# Tuning a nanobody against an Arm DNA-binding domain

Our target is an Arm DNA-binding domain-containing protein from Flavobacteriaceae, possibly just one domain of it: MRTSSTFSILFWVYGKRAVNNKANIYIRVTLNGKRVNISLKKKINISTWDEKLQRASGTDKDSRILNLYLNEYNQQQLYFEENAVNAAMSEVVNYLK

Our binder starts as this nanobody: EVQLQASGGGLVQAGGSLRLSCAASGSFRGIADVAWYRQSPGKERELVAKSDYGDTDYADSVKGRFTISNDAAKNTVDLQMNSLKPEDTAVYYCNAMVNIGPRIRDLVSEVWGQGTQVTVSS

Folding the sequences together gives this model.
Amino acid sequence: MRTSSTFSILFWVYGKRAVNNKANIYIRVTLNGKRVNISLKKKINISTWDEKLQRASGTDKDSRILNLYLNEYNQQQLYFEENAVNAAMSEVVNYLK
Amino acid sequence: EVQLQASGGGLVQAGGSLRLSCAASGSFRGIADVAWYRQSPGKERELVAKSDYGDTDYADSVKGRFTISNDAAKNTVDLQMNSLKPEDTAVYYCNAMVNIGPRIRDLVSEVWGQGTQVTVSS
């Protein structure tokens, strides 16, 4: 049984800081219990965020663009299992060691 | 480790002013965004003001009276509170997303400061 290879990505919206129904969205990266957030420097309408699906539920251009960007991060979890994450994610992984 | 310290609270008469300061210390590269919250007895903590990525926003109850500002040289974010009312009496907390780690993507960590008491008398 492996004991040191837990890697996960969670997207979260800081709803307690919402103004005009918009709040910042972050990516939480966890590696073996250590975590860090990546700021997307992007606000999202909190009523369109689906926490269970981990995606924006709106049909507008901004929701579609965000969801494409989030898809890339979910693929990095698969690439981590293959030891093939991109350079930027490799820096995050090294930071978390 | 990053720490925040809120200071500048005290007792002031209605109509008066106070300036709160939130100072960051420890190992970090900068402050990505900051928010001030307050909590009155018997109430939930509420957002008062925030500053993120060039935007500032205020709760309706303080708009026009409070101003958030940052001093990059001192690594502080201040809340100037003018025209204070008894209803502004609360413990004020600062909260920040601070930039951490080596220069890679916008890695941030959430940090809370301990509260500072503001009391506004009639």

We number each chain sequentially, with no antibody numbering scheme. Nothing here has been made or tested: the structures and the binding outcomes are all computed.

The site has three parts. The binder's CDR1 and CDR2 face a basic region around the target's Arg17 and Lys43. CDR3 pairs its backbone with the target strand from Val36 to Ser39, then reaches a helix bearing Ala88, Glu91, Val92 and Tyr95.

We compare each variant with the working design, the best so far. Mutated residues are always the binder's, and the partners they touch are the target's.

## Val34Met/Gly101Arg

Val34 in CDR1 grazes Arg17, and Gly101 in CDR3 grazes Tyr95. Predicted outcome: a loss of affinity.

Arg101 now rests against Tyr95, and Met34 remains marginal. The binder's Ile100 loses the target's Val36, so the larger side chains may disturb the loop. We keep the starting design.

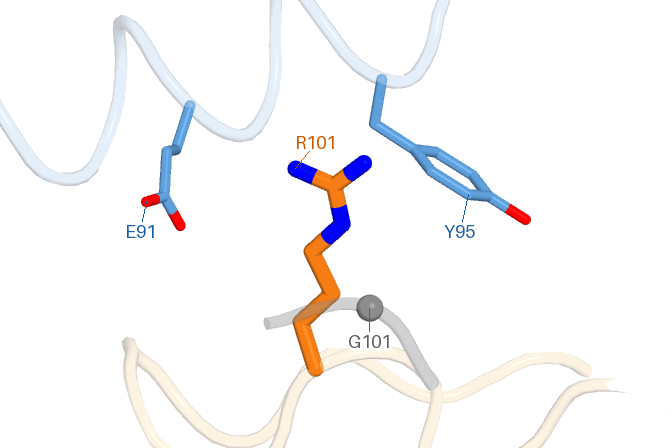
Gly101Arg near the target's Glu91 and Tyr95, with the old binder laid onto the new pose, the old side chain gray, the new one orange and target residues blue. In every panel, a dashed line is a polar contact in that particular model; the text counts only contacts that most of the models share.

## Ala32Asp/Val34Ala/Asp106Glu

In CDR1, Ala32 has no steady partner and Val34 skims Arg17. Asp106 in CDR3 pairs backbones with Ser39 and forms a salt bridge with Lys41. Carrying these mutations, the binder is predicted to bind more strongly than the working design.

Asp32 takes over the bridge to Lys41, while Glu106 keeps the backbone bond and lies against Ser39 and Lys41. Ala34 stays peripheral. Extra acid plausibly suits this basic surface, though we cannot credit any one mutation. All three go forward.

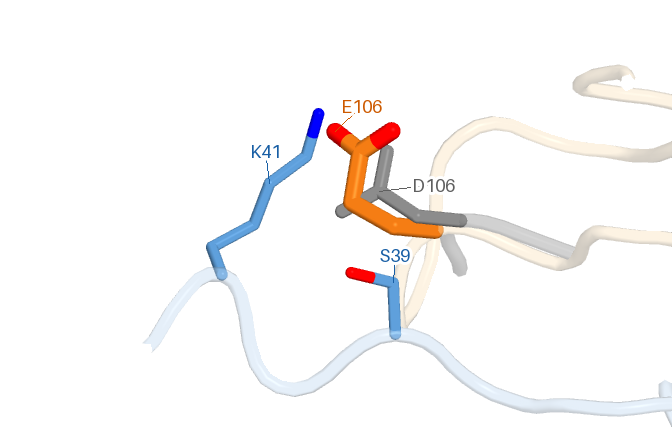
Asp106Glu beside the target's Ser39 and Lys41.

## Arg105Met/Leu107Asp

In CDR3, Arg105 leans on Ala88, and Leu107 sits against Val36 and Tyr95. With this pair installed, we expect a far inferior binder.

The pose shifts. Met105 reaches Val36, Val92 and Tyr95, and Asp107 hydrogen-bonds to Tyr95 and the Asn37 backbone, but the binder loses contacts with the target's Arg17. Pressing a charge against a hydrophobic patch may cost more than those bonds return. We drop both.

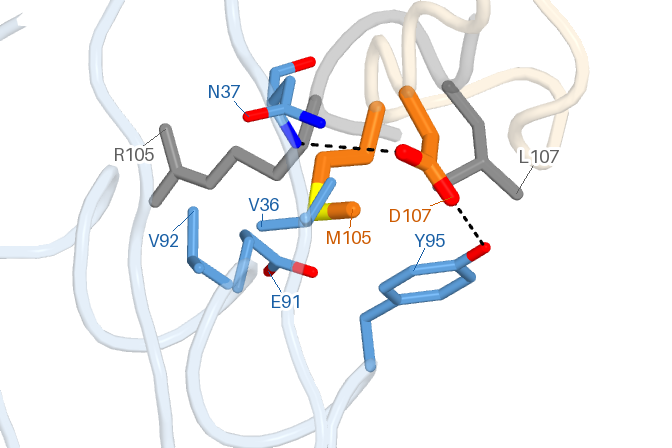
Arg105Met/Leu107Asp near the target's Val36, Asn37, Val92 and Tyr95, with the old binder laid onto the new pose.

## Arg105His/Val108Pro

Arg105 touches Ala88. Val108 nestles among Tyr26, Asn37 and Ser39 and pairs backbones with Asn37. Predicted outcome: a large loss of affinity.

No reliable pose emerges. Proline lacks a backbone NH and could break the strand pairing, though His105 may contribute too. The working design stands.

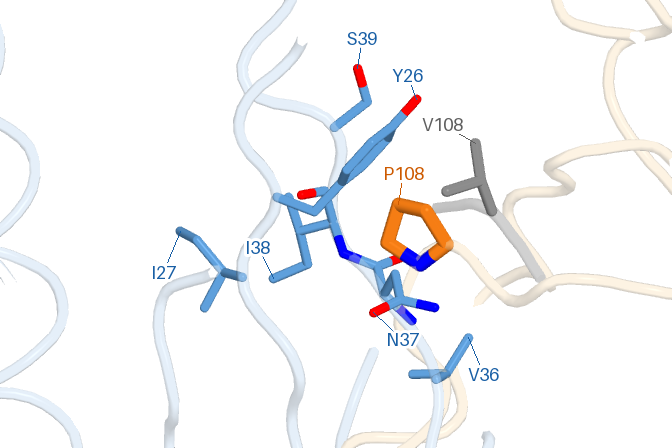
Val108Pro near the target's Tyr26, Asn37 and Ser39, with the variant laid onto the earlier design's pose.

## Asp33Thr/Gly54Asp/Glu106Asn

Asp33 in CDR1 forms a salt bridge with Arg17 and a hydrogen bond with Tyr26. Gly54 in CDR2 has no steady partner, and Glu106 lies along Ser39 and Lys41. Carrying these changes, the binder makes a weaker predicted interaction.

Thr33 keeps only a hydrogen bond to Arg17, Asp54 finds no partner, and Asn106 still holds Ser39. The missing salt bridge is a plausible cause. We keep none.

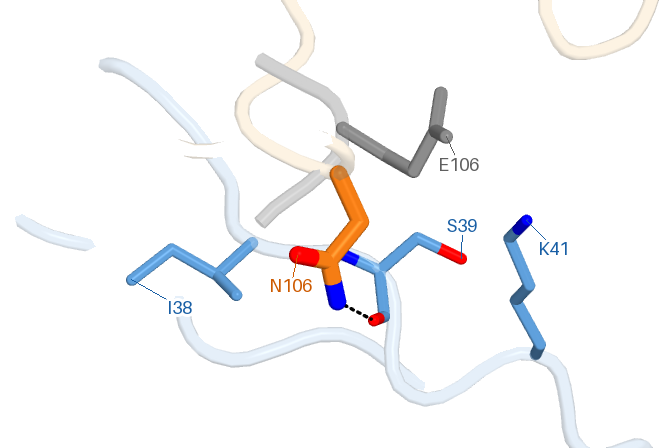
Glu106Asn beside the target's Ile38, Ser39 and Lys41.

## Arg105Val/Glu106Asn

Arg105 rests on Ala88, and Glu106 contacts Ser39 and Lys41. With these two installed, the prediction is a superior binder.

Val105 stays against Ala88, and the backbones of binder residues 104 and 105 now hydrogen-bond to the target's Glu91. Asn106 preserves the pairing with Ser39. A compact side chain may let the loop settle against the helix, but the gain belongs to the pair. Both join the working design.

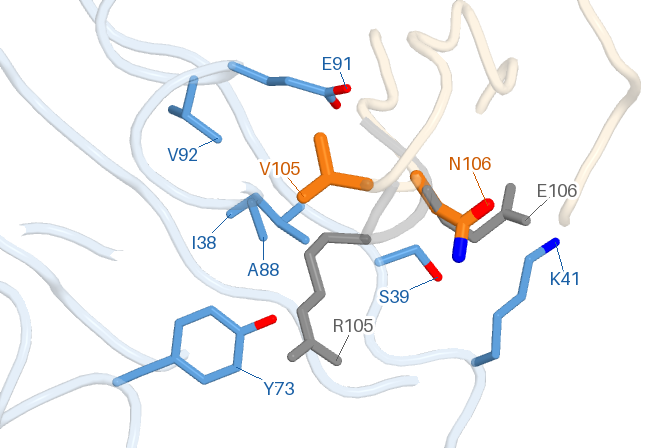
Arg105Val/Glu106Asn among the target's Ser39, Lys41, Ala88 and Glu91.

## Asp55Trp/Val108Arg

Asp55 in CDR2 forms a salt bridge with Lys43, and Val108 sits against Tyr26, Asn37 and Ser39. Predicted outcome: a steep drop in affinity.

The complex has no dependable pose, so we can only reason from chemistry. One mutation removes an acid, and the other puts a long cation into a valine-sized space on a basic face. We discard both.

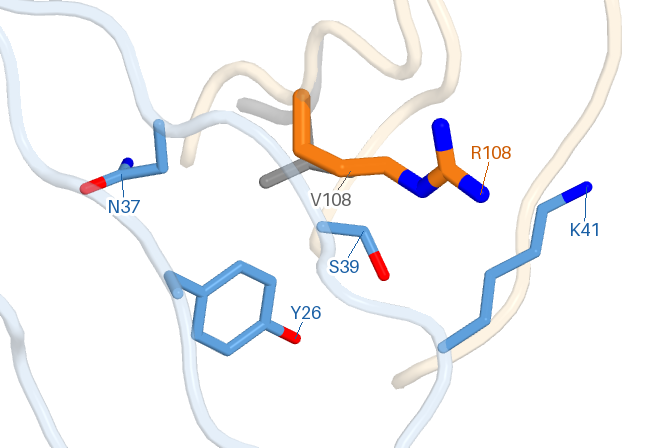
Val108Arg near the target's Tyr26, Asn37, Ser39 and Lys41.

## Ile104Ala/Leu107Asn

Ile104 covers Ala87, Ala88 and Glu91 on the helix, while Leu107 touches Val36, Val92 and Tyr95. Carrying this pair, the binder is predicted to roughly match the working design.

Ala104 retains only Glu91. Asn107 keeps Val36 and adds a hydrogen bond to the Asn37 backbone, perhaps offsetting the lost packing. So position 107 can accept a neutral polar group, at least in this pairing. The working design stays.

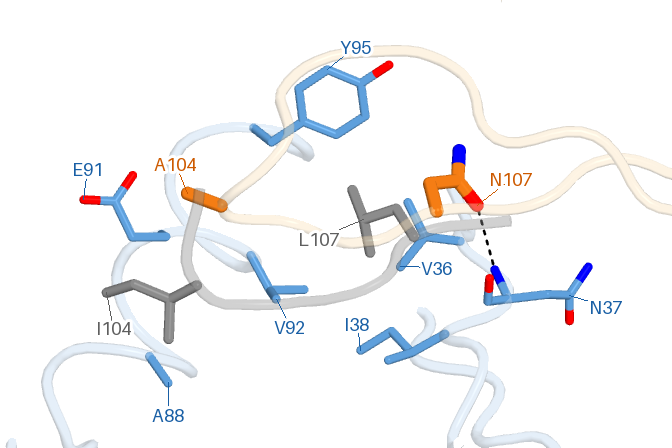
Ile104Ala/Leu107Asn near the target's Val36, Asn37, Glu91 and Tyr95.

## Val105Arg/Leu107Phe

Val105 touches Ala88 and bonds to Glu91 through its backbone. Leu107 lies against Val36, Val92 and Tyr95. With these installed, we expect a much poorer binder.

Arg105 gains a salt bridge with Glu91, and Phe107 adds Ile38. Yet the backbone bonds from binder residues 104 and 105 to the target's Glu91 disappear. The added bulk may unseat the loop. Neither is kept.

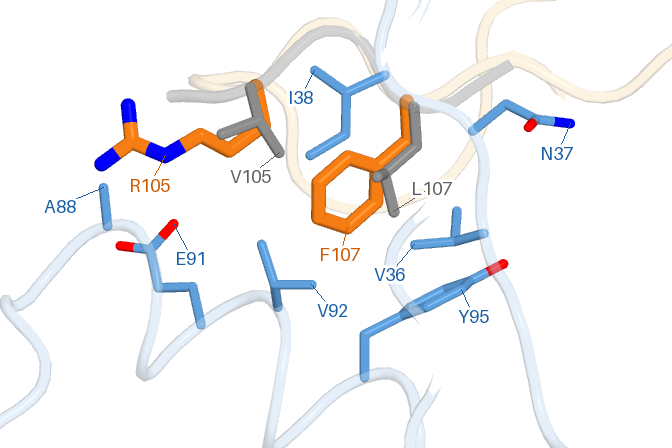
Val105Arg/Leu107Phe near the target's Ile38, Ala88, Glu91 and Tyr95.

## Asp33Thr/Val108Thr

Asp33 pairs its charge with Arg17, and Val108 fits against Tyr26, Asn37 and Ser39. Predicted outcome: a large loss of affinity.

Thr33 offers Arg17 just a hydrogen bond. Thr108 keeps the backbone pairing but loses the packing, despite its valine-like shape, which suggests a preference for a nonpolar group here. The binder's Asp52 also loses its bridge to the target's Lys43. We reject the pair.

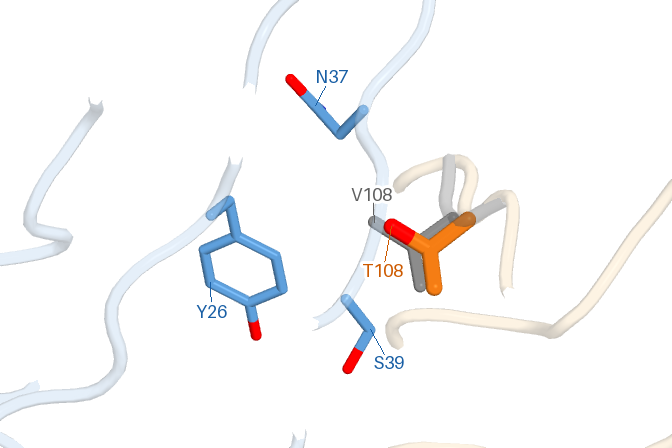
Val108Thr beside the target's Tyr26, Asn37 and Ser39.

## Asp52Tyr/Val105Tyr

Asp52 in CDR2 forms a salt bridge with Lys43, and Val105 meets Ala88 and Glu91. Carrying both tyrosines, the binder forms a weaker modelled interaction.

Tyr52 lies against Asn24 and Lys43 and bonds to the Lys42 backbone. Tyr105 spreads over Ile38, Tyr73, Ala88, Met89 and Val92. That broader contact apparently cannot repay the lost salt bridge and backbone bonds to Glu91. We keep neither.

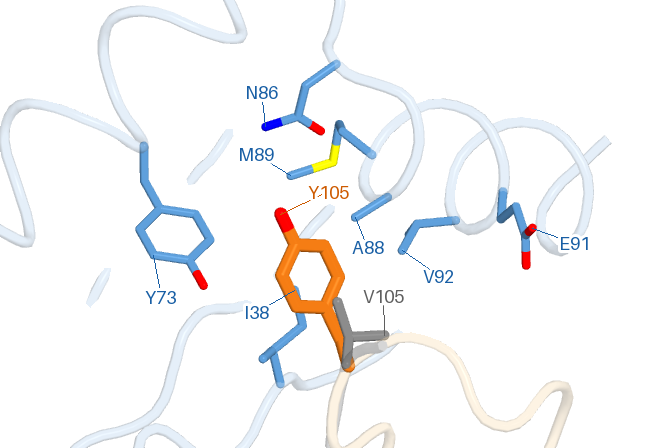
Val105Tyr among the target's Ile38, Tyr73, Ala88, Met89 and Val92.

## Asn95Asp/Met97Tyr/Asn106Thr

In CDR3, Asn95 hydrogen-bonds to Arg17, Met97 lies against Trp12 and Tyr26, and Asn106 contacts Ser39 and Lys41. With this trio installed, the binder is predicted to be inferior.

Asp95 gains a salt bridge with Arg17, Tyr97 adds Tyr14 and Arg17, and Thr106 keeps the strand pairing. These contacts look favorable and do not explain the loss. The working design is unchanged.

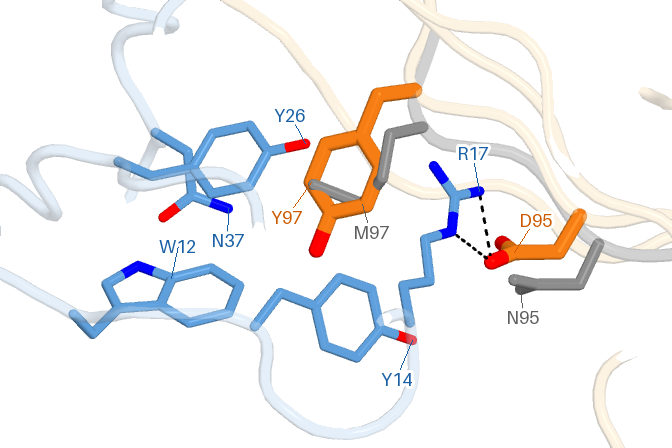
Asn95Asp/Met97Tyr near the target's Trp12, Tyr14, Arg17 and Tyr26.

## Asp32His/Asp52Gly/Asn95Gln

Asp32 at this point only brushes Lys41, Asp52 bridges to Lys43, and Asn95 bonds to Arg17. Predicted outcome: reduced affinity.

His32 hydrogen-bonds to Ser39, and Gln95 to Tyr14 and Arg17, but Gly52 has no steady partner. Removing acids from opposite a basic surface probably outweighs the new bonds. We drop all three.

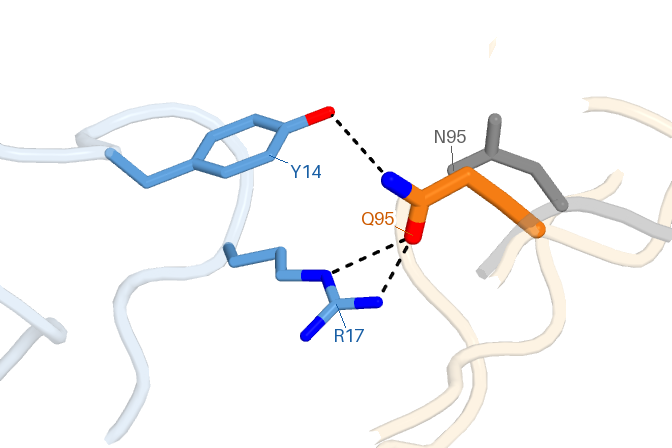
Asn95Gln beside the target's Tyr14 and Arg17.

## Ile104Leu/Val108Leu

Ile104 rests on Ala87, Ala88 and Glu91, and Val108 on Tyr26, Asn37 and Ser39. Carrying both leucines, the binder has a far weaker predicted interaction.

Each leucine keeps the old partners, although the binder's Val105 loses its backbone bond to the target's Glu91. The contacts hardly explain so large a fall. Both original residues branch at the beta carbon, so shape may matter. We retain them.

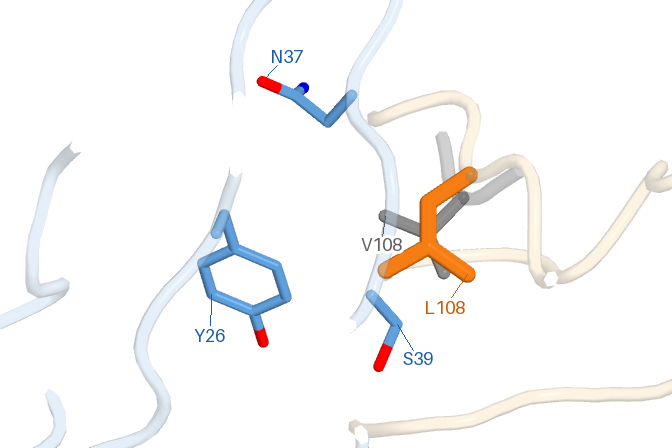
Val108Leu beside the target's Tyr26, Asn37 and Ser39.

## Ala35His/Tyr53Ala/Glu110Pro

Ala35 in CDR1 touches Arg17, Tyr53 in CDR2 grazes Lys41, and Glu110 in CDR3 hydrogen-bonds to Tyr14. With these installed, we expect an inferior binder.

His35 still meets Arg17 and Ala53 skims Lys43, but Pro110 gives up Tyr14. The binder's Asp55 also loses its bridge to the target's Lys43. Those missing polar links may account for the result. None goes forward.

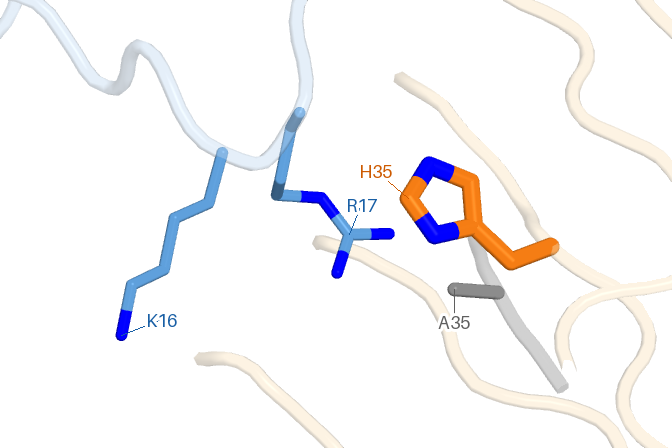
Ala35His near the target's Lys16 and Arg17.

## Tyr53Asp/Pro102Lys

Tyr53 has only a glancing contact with Lys41, and Pro102 in CDR3 rests on Glu91. Predicted outcome: a gain of affinity.

Asp53 forms a salt bridge with Lys43, taking over from the binder's Asp55. Lys102 hardly reaches Glu91, but the binder's Arg103 now bonds to it through the backbone. A better-placed acid, a freer loop or both could explain the gain. We keep both.

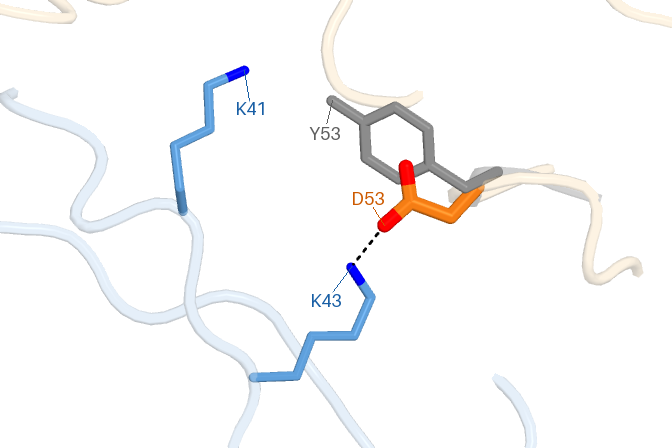
Tyr53Asp beside the target's Lys41 and Lys43.

## What this target wants

The best design overall carries Ala32Asp/Val34Ala/Tyr53Asp/Pro102Lys/Arg105Val/Asp106Asn: EVQLQASGGGLVQAGGSLRLSCAASGSFRGIDDAAWYRQSPGKERELVAKSDDGDTDYADSVKGRFTISNDAAKNTVDLQMNSLKPEDTAVYYCNAMVNIGKRIVNLVSEVWGQGTQVTVSS

Its modelled interface is confident, and its predicted binding is far better than at the start.

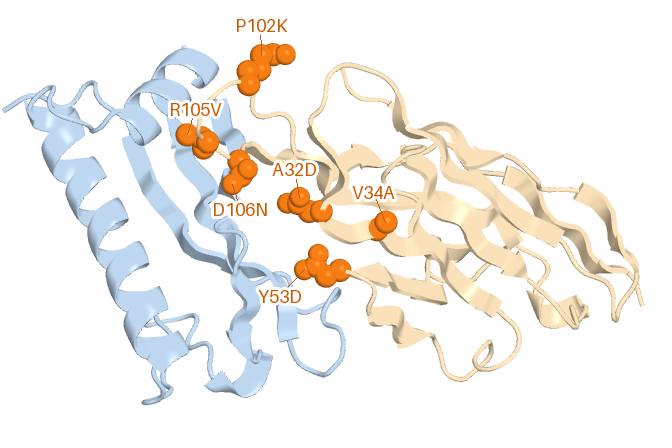
The whole final complex, with the target pale blue, the binder pale orange and side chains that differ from the start as orange spheres.

Because the mutations come in groups, our advice for each position is an inference. The predictions favor acids facing the target's basic residues: the binder's Asp32 opposite Lys41, Asp33 opposite Arg17, and Asp52 and Asp53 opposite Lys43. They also favor keeping the binder's Asn95 for the target's Arg17, its flexible Met97 for Trp12 and Tyr26, and its Glu110 for Tyr14.

Along the strand, binder positions 106 and 108 pair backbones with the target's Ser39 and Asn37. Position 106 accepts acidic or amide side chains. Position 108 appears to need valine, since every variant replacing it suffers a large predicted loss.

Toward the helix, the predictions favor a compact, nonpolar valine at binder position 105, a medium-sized uncharged residue at 107, and a loop that offers its backbone to the target's Glu91. They disfavor bulk at 105 or 107, an acid at 107, and giving up the salt bridges at 33 and 52, even when the replacement touches more of the target.